# Designing a minibinder against a DUF7336 domain-containing protein

The target, a DUF7336 domain-containing protein from a viral metagenome, possibly shown as just one domain: MAMVYLLVTGEYSDYSVKGVCSTKERAEALVKEYCELRVEEMELNGIPCPPKGYHCFCVGMRLSSGVVDYHERCDRGETPEFDVGPNRIVWTGFARDTRHAIKITNEKRIQELARRDLQGADKLEHF

The starting design, a helical minibinder of 70 residues: VTLPDLLAVVDGPWSLDELIALYRLAREFYDNMPEPGGSVTPAEALAAYKVVKKLRHRARRAQRAEARAQ

Computed backbone of the complex, before any changes:
């Protein structure tokens, strides 16, 4: 995948992007010249565009029951993901509308329950 | 412990181990919170998950930074 190299300063509330380089070598040369800069990598075009008529949604759901904790339209450039915990799932992805997003999430819930019956519960994510 | 309490301390510099610990606390709260309509509203549930994602992002970033340093 193609990468770009952000030149950034600060932390948390003071975080600021000062520029972008297409090559790591150029970014590293600029950091030598401007010592408060540092380099962060980012995938070029890493935020996928929804298909026509689709939007990004986020749905939180209880794994065992299918009770919806919340749903929202994702407006912050969220990447599609199926995040599975012991008792809850969160599906982020493309759907036509809220009802369609909830249906997809429930389909994923059912698939996950079936997988657990065959293979056991997931291991915790390692960092 | 509530997620707003955890957010009050998030702005400081945190080690990778501290970020992972905060992530696990937030994740445990989110996974075990009561159903909406009781003591947790849908808006609060959504906010809780956003905290989980923020902490995960920060922990992953810190992990990548340590890997580069090694």
């Amino acid at each position: 995948m193609a990468m770009v190299y952000l030149l950034v300063t600060g932390e948390y509330s003071d975080y600021s992007v000062k520029g972008v380089c297409s090559t790591k070598e150029r970014a590293e040369a600029l950091v030598k010249e401007y010592c408060e800069l540092r380099v962060e990598e980012m995938e070029l075009n890493g935020i996928p565009c929804p298909p026509k008529g689709y939007h990004c949604f986020c749905v939180g759901m209880r794994l065992s029951s299918g009770v919806v904790d919340y749903h929202e339209r994702c407006d912050r450039g969220e990447t599609p993901e199926f995040d599975v915990g012991p008792n809850r799932i969160v599906w982020t992805g493309f759907a036509r509308d809220t009802r369609h997003a909830i249906k997809i999430t429930n389909e994923k819930r059912i698939q996950e329950l079936a997988r657990r019956d065959l293979q056991g519960a997931d291991k915790l994510e390692h960092f | 412990v509530t997620l707003p309490d955890l957010l009050a301390v998030v702005d400081g510099p945190w080690s990778l181990d501290e970020l992972i610990a905060l992530y696990r606390l937030a994740r445990e709260f989110y996974d075990n919170m009561p159903e909406p309509g009781g003591s947790v509203t849908p808006a609060e549930a959504l906010a809780a998950y956003k905290v989980v994602k923020k902490l995960r992002h920060r922990a992953r970033r810190a992990q990548r930074a340590e890997a580069r340093a090694q």

The site on the target centers on strands bearing acids (D69, E72, E81, D83), arginines (R62, R88) and the hydrophobic Y70 and V90. Around them lie the G85–N87 loop, a patch around Y12 and E40, and the tail ending in F127. The binder meets this surface with helix 2, helix 3 and the loop between them.

Every structure and binding outcome here is computed, and nothing has been measured. Edits always refer to the binder, and each mutant is built from and compared with the best design so far.

## D31→N + R60→Y

Honestly, this mutant looks like a big step backward in predicted binding. Binder D31 starts out hydrogen-bonded to target N87 and R88, while binder R60 pairs with target E125 and rests against F127. Both edits remove a charge, but the mutant cannot be placed reliably, and either could be responsible.

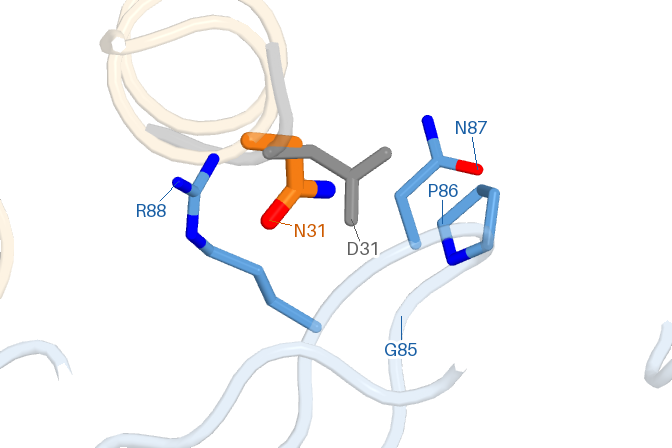
D31→N, overlaid on the earlier pose near target G85–R88, with the old side chain gray, the new one orange and target residues blue. Each close-up shows one of several predicted models, with close polar atoms joined by dashes; the discussion ignores those that don't recur across predictions.

## M33→N + K50→H + A59→W

For this variant, predicted affinity falls steeply. The edits alter a loop methionine lying against target D69 and R88, a lysine paired with target E72, and a small alanine against target F127. Lost packing, lost charge and crowding are all plausible causes, with no dependable complex to decide among them.

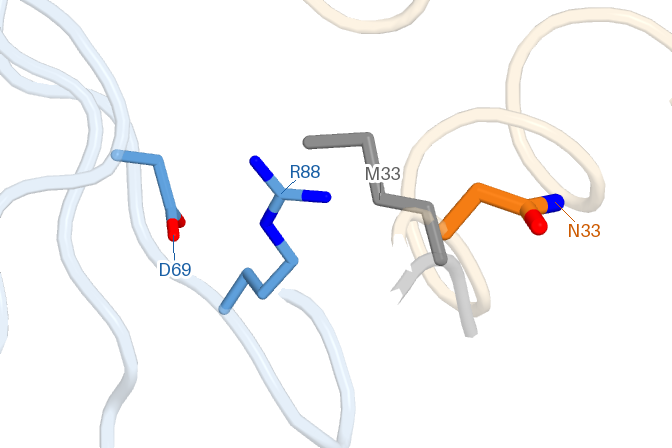
M33→N beside target D69 and R88.

## N32→G + P36→I + R58→E

This combination is a large predicted loss for binding. In the start, binder N32 hydrogen-bonds to target N87, binder P36 touches target D69, and binder R58 lies against target Y12. Adding glycine and removing proline could loosen the binder around its loop, but the binding mode becomes too uncertain to tell.

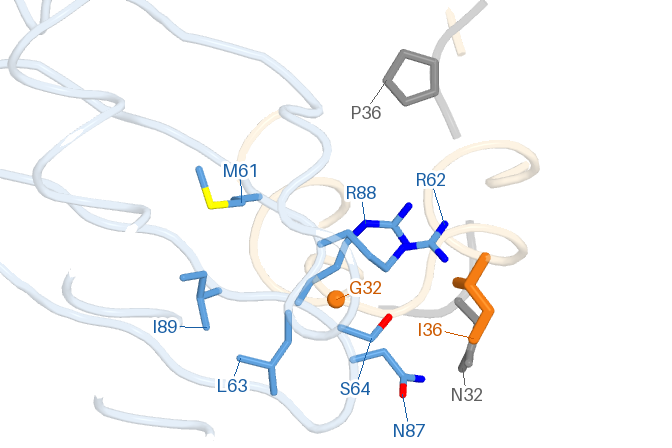
P36→I and N32→G, overlaid on the earlier pose near target R62, N87 and R88.

## E35→D + L46→R

The E35→D + L46→R mutant looks like an improvement in the predictions. In the binder's loop, the shorter D35 keeps the salt bridge to target R62 and adds one to R88, though it sits near the like-charged D69. On helix 3, R46 packs against target Y70 and E72 as leucine does, and also pairs with E72's charge.

The new salt bridges probably outweigh the loss of binder Y30's hydrogen bond to target Y70, although neither edit is tested alone. Both are carried forward.

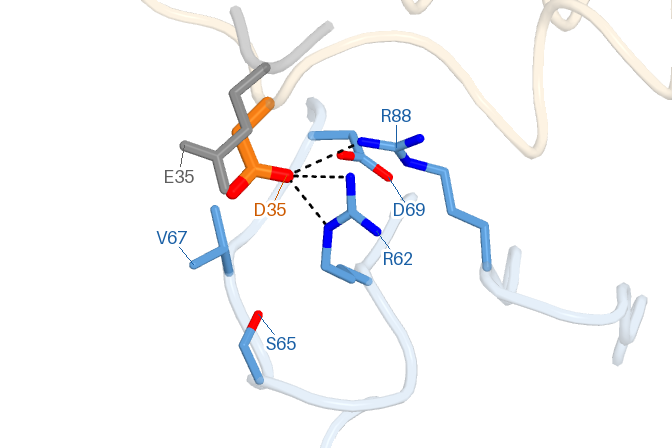
E35→D among target R62, V67, D69 and R88.

## R56→D

With R56→D, computed affinity falls relative to the best design so far. Binder R56 on helix 3 bridges target E81 and D83, whereas aspartate only grazes F127. Binder R46 gains a salt bridge to target E78, but binder K50 and R60 lose theirs. The likely lesson is that this acidic patch favors a long, positive partner.

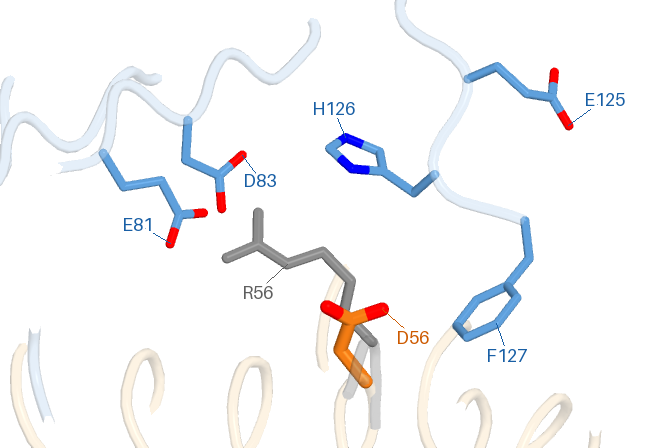
R56→D near target E81, D83 and the E125–F127 tail.

## E28→D + D35→E + R46→L

These edits are a predicted loss for binding. Binder position 28 has no lasting target contact with either acid. The other edits restore the starting residues, giving up the salt bridges from binder 35 to target R88 and from binder 46 to target E72. That supports the value of D35 and R46 as a pair, so both stay.

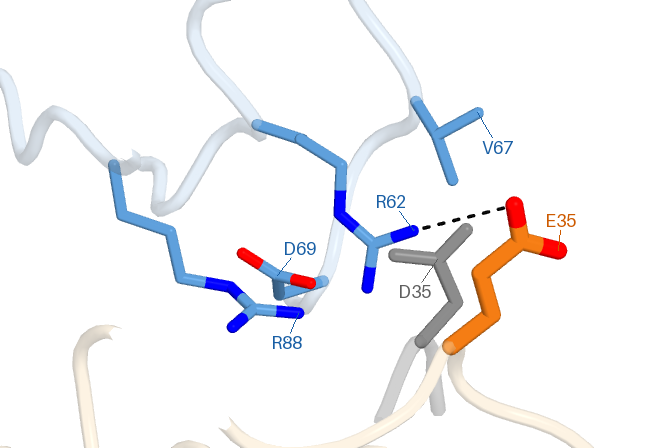
D35→E among target R62, V67, D69 and R88.

## D31→Y

The modelled D31→Y mutant looks like a major step backward, with no trustworthy placement on the target. Binder D31, at the end of helix 2, nestles against target P86 and N87 and hydrogen-bonds to the backbone of N87 and R88. A bulky, neutral ring presumably cannot replace a carboxylate at this turn. Here the single edit accounts for the outcome.

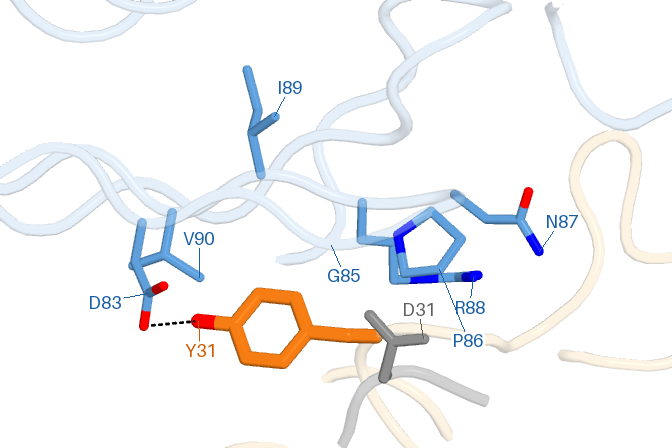
D31→Y near target D83 and G85–V90.

## D31→E

For the D31→E variant, predicted affinity stays about level. Glutamate keeps the hydrogen bonds to the backbone of target N87 and R88, gives up the one to N87's side chain, and shifts its packing toward G85. This suggests that the carboxylate matters more than its exact reach. D31 is retained.

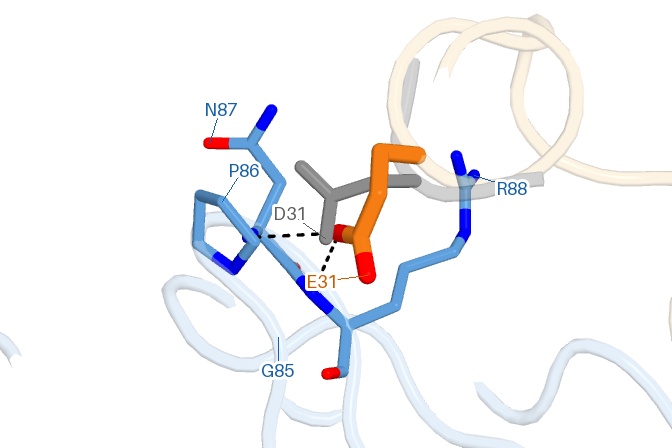
D31→E beside target G85, P86, N87 and R88.

## E28→A

E28→A is predicted to be binding-neutral. Neither glutamate nor alanine at this helix 2 position holds a steady contact with the target, so there is little to lose or gain. The edit is not kept.

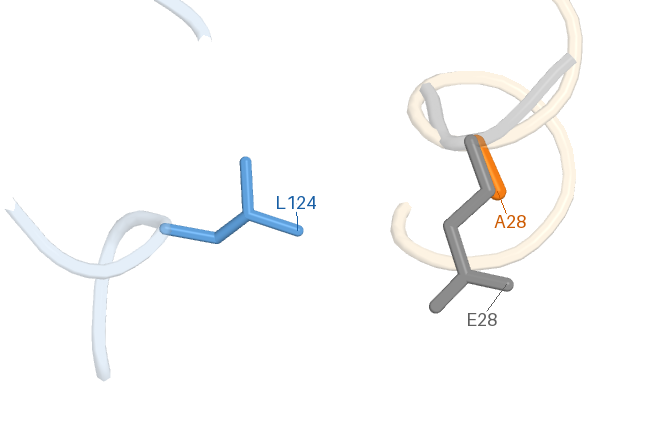
E28→A with target L124.

## Y49→L + R56→E

Honestly, this mutant looks like a severe setback in the predictions, and no convincing complex forms. Binder Y49 on helix 3 lies against target Y70 and V90 and hydrogen-bonds to D83, which leucine's side chain cannot do. Binder R56→E also reverses a charge facing target E81 and D83. Both edits remove partners of D83, and their effects cannot be separated.

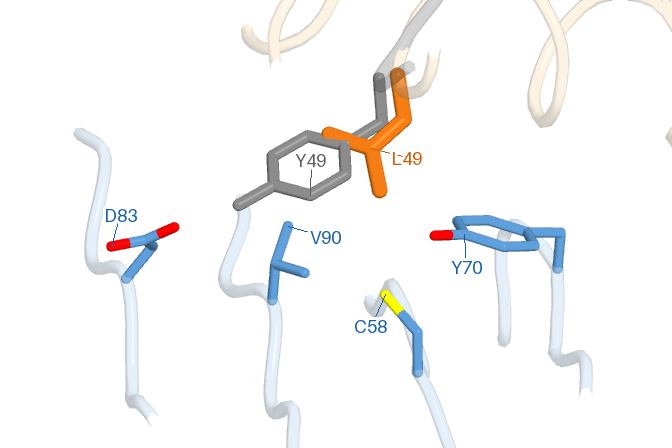
Y49→L among target C58, Y70, D83 and V90.

## A45→L

For the A45→L variant, computed affinity rises. Both side chains on helix 3 touch target D69. Elsewhere, binder P36 gains contact with target V67, while binder Y30 loses its packing against target Y70 and binder M33 loses its packing against D69 and R88. Leucine may fill space better, but the contacts do not clearly explain the gain. L45 is carried forward.

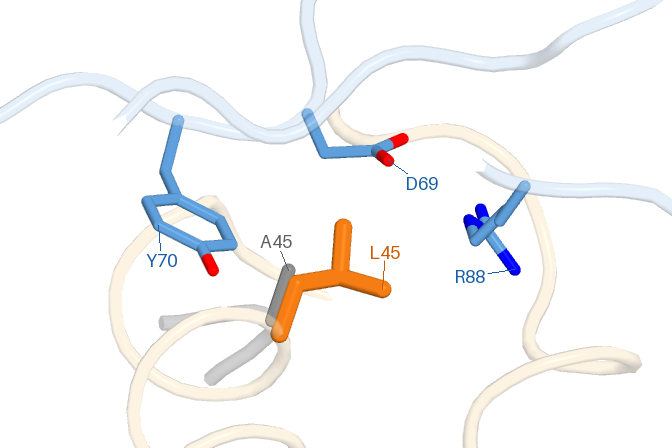
A45→L near target D69, Y70 and R88.

## T2→S

T2→S is expected to leave binding essentially unchanged. This conservative swap lies near the binder's N-terminus, where neither residue engages the target consistently. T2 stays.

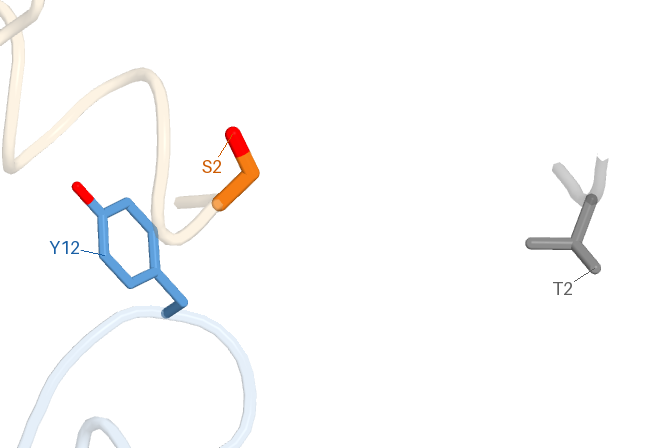
T2→S with target Y12, the old binder overlaid on the new pose.

## A21→E + R24→E + A65→R

This mutant looks like a step forward in predicted binding. Late in helix 3, binder R65 reaches target E11 and E40 with salt bridges where alanine has no steady contact, and it lies against R38 despite their like charges. On helix 2, binder E21 stays clear of the target, and binder E24 turns a slight touch with target E125 into a potentially repulsive one.

Elsewhere, binder P13 meets target Y12, binder Y30 hydrogen-bonds to target D69, and binder R56 touches target F127. R65 is an appealing explanation, but no mutant isolates it. All three edits are carried forward.

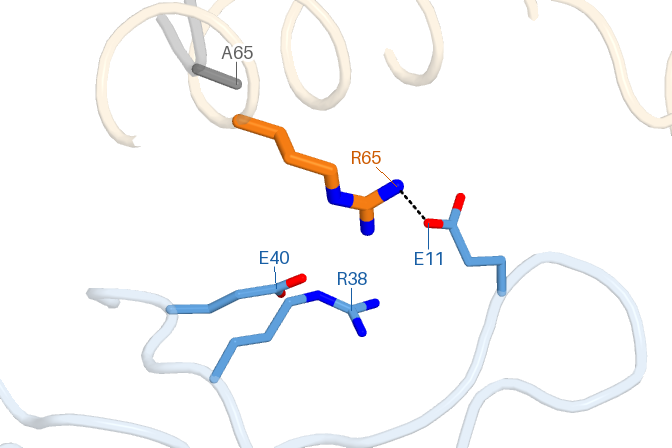
A65→R among target E11, R38 and E40.

## Y30→N

With Y30→N, predicted affinity drops sharply and the binder's position becomes uncertain. Binder Y30 on helix 2 packs against target R88 and V90 and hydrogen-bonds to D69, while its backbone bonds to R88. Asparagine is polar too, but probably lacks the reach and flat surface to span these strands.

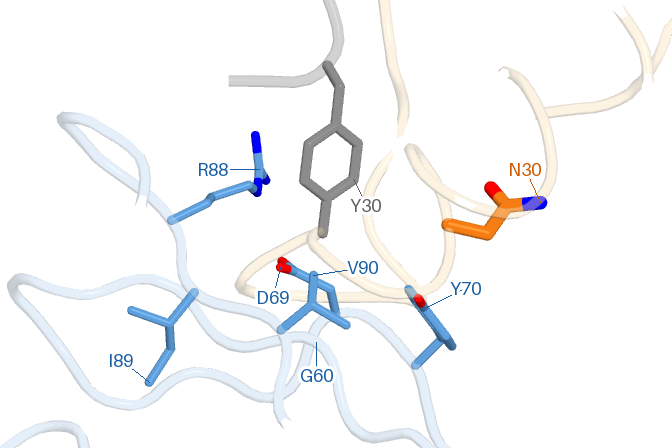
Y30→N, overlaid on the earlier pose near target D69, Y70, R88 and V90.

## I20→M + P34→E + A59→P

Together these edits are a heavy predicted loss for binding. Binder position 34 keeps its backbone hydrogen bond to target R88. However, positions 20 and 59 both lose contact with target F127, as do the unedited binder Y23 and R56. Proline may distort helix 3 and loosen the hold on the target's tail, though the other edits could contribute.

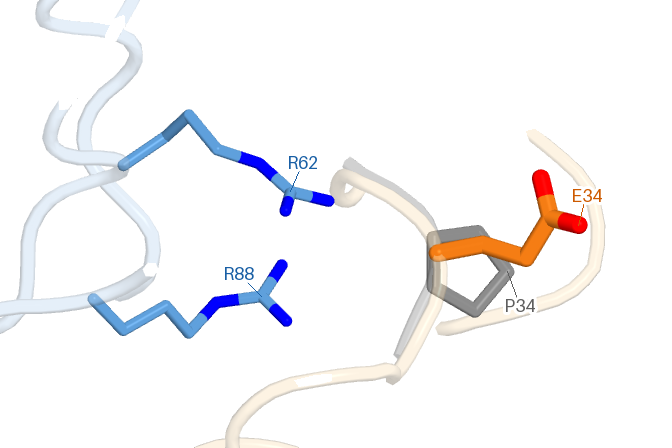
P34→E beside target R62 and R88.

## L45→Q + R60→Y

In the predictions, this mutant looks like a long step backward. Binder Q45 still touches target D69. Binder R60 rests against target F127 and hydrogen-bonds to its backbone, but tyrosine does neither, and binder I20, Y23 and R56 also let go of F127. R60→Y has now appeared in two poorly ranked mutants, which casts suspicion on it without isolating it.

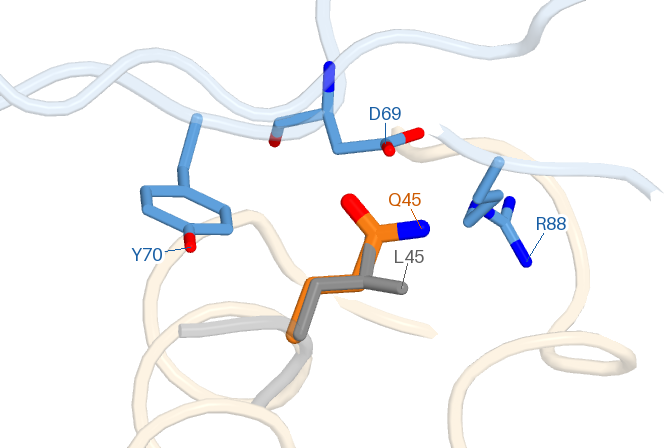
L45→Q near target D69, Y70 and R88.

## R58→H

For the R58→H variant, modelled affinity holds about steady. Histidine on helix 3 lies against target Y12 just as arginine does, suggesting that this contact does not require a full positive charge. R58 stays.

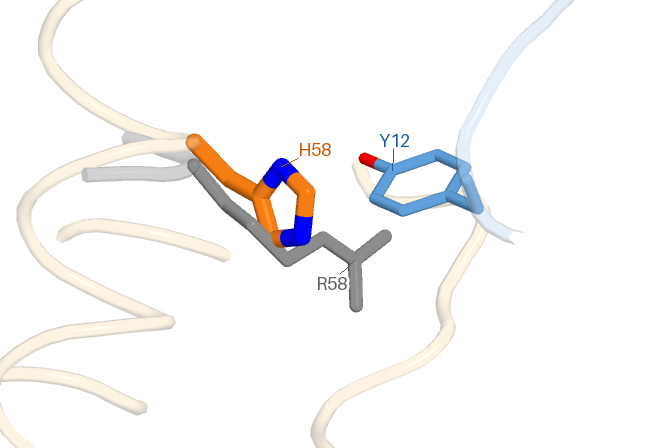
R58→H beside target Y12.

## D31→A + M33→L + P42→A

This set is a large computed loss for binding. Binder A31 loses aspartate's hydrogen bonds to the target loop and only brushes P86 and R88. Binder L33 keeps a backbone bond to target R88 but not R62, and binder A42 makes only glancing contact where proline rests on target Y70.

The whole binder shifts, and its R27 loses the salt bridge to target D83. This fits a need for an acid at position 31, though the other edits may share responsibility.

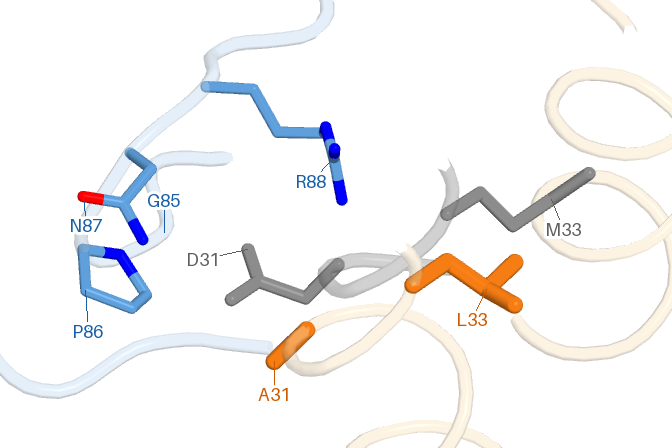
D31→A and M33→L near target G85–R88.

## Y23→F + L45→V + Y49→L

Honestly, this mutant looks like a major setback for predicted binding, and it has no reliable pose. Phenylalanine lacks the hydroxyl with which binder Y23 can bond to the backbone of target H126. Valine shortens the side chain facing target D69, and leucine removes the ring spanning target Y70, D83 and V90. Y49→L again accompanies a steep decline, again alongside other edits.

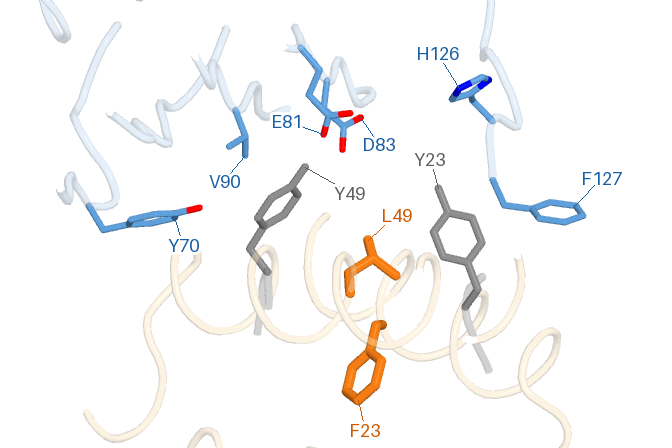
Y49→L and Y23→F, overlaid on the earlier pose near target Y70, D83, V90, H126 and F127.

## The best design overall

The best design carries A21→E + R24→E + E35→D + A45→L + L46→R + A65→R. Its predicted binding is far better than the start's, and its interface is modelled with confidence.

Its sequence: VTLPDLLAVVDGPWSLDELIELYELAREFYDNMPDPGGSVTPAELRAAYKVVKKLRHRARRAQRREARAQ

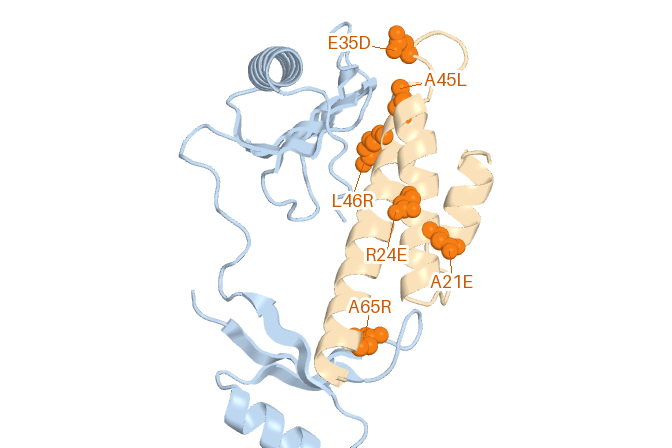
The final complex, with the target pale blue, the binder pale orange and side chains that differ from the start as orange spheres.

## What this target wants from a binder

The predictions favor an acid, D or E, at binder position 31 for the target's N87–R88 backbone, tyrosine at 30 across target R88 and V90, and arginine at 56 for target E81 and D83. They also prefer leucine to alanine at binder 45. Single edits support each of these.

Combined edits suggest further charge matching: binder D35 with target R62 and R88, binder R46 with target E72, and binder R65 with target E11 and E40. On similarly indirect evidence, the predictions favor keeping binder Y49 over target Y70, D83 and V90, and binder I20, Y23, A59 and R60 around target F127.

Binder positions 2, 28 and 58 tolerate S, A and H respectively. The changes to avoid, by these predictions, are swapping Y30 for a small polar residue, putting a bulky ring at 31 or an acid at 56, and disturbing the residues that hold the target's tail.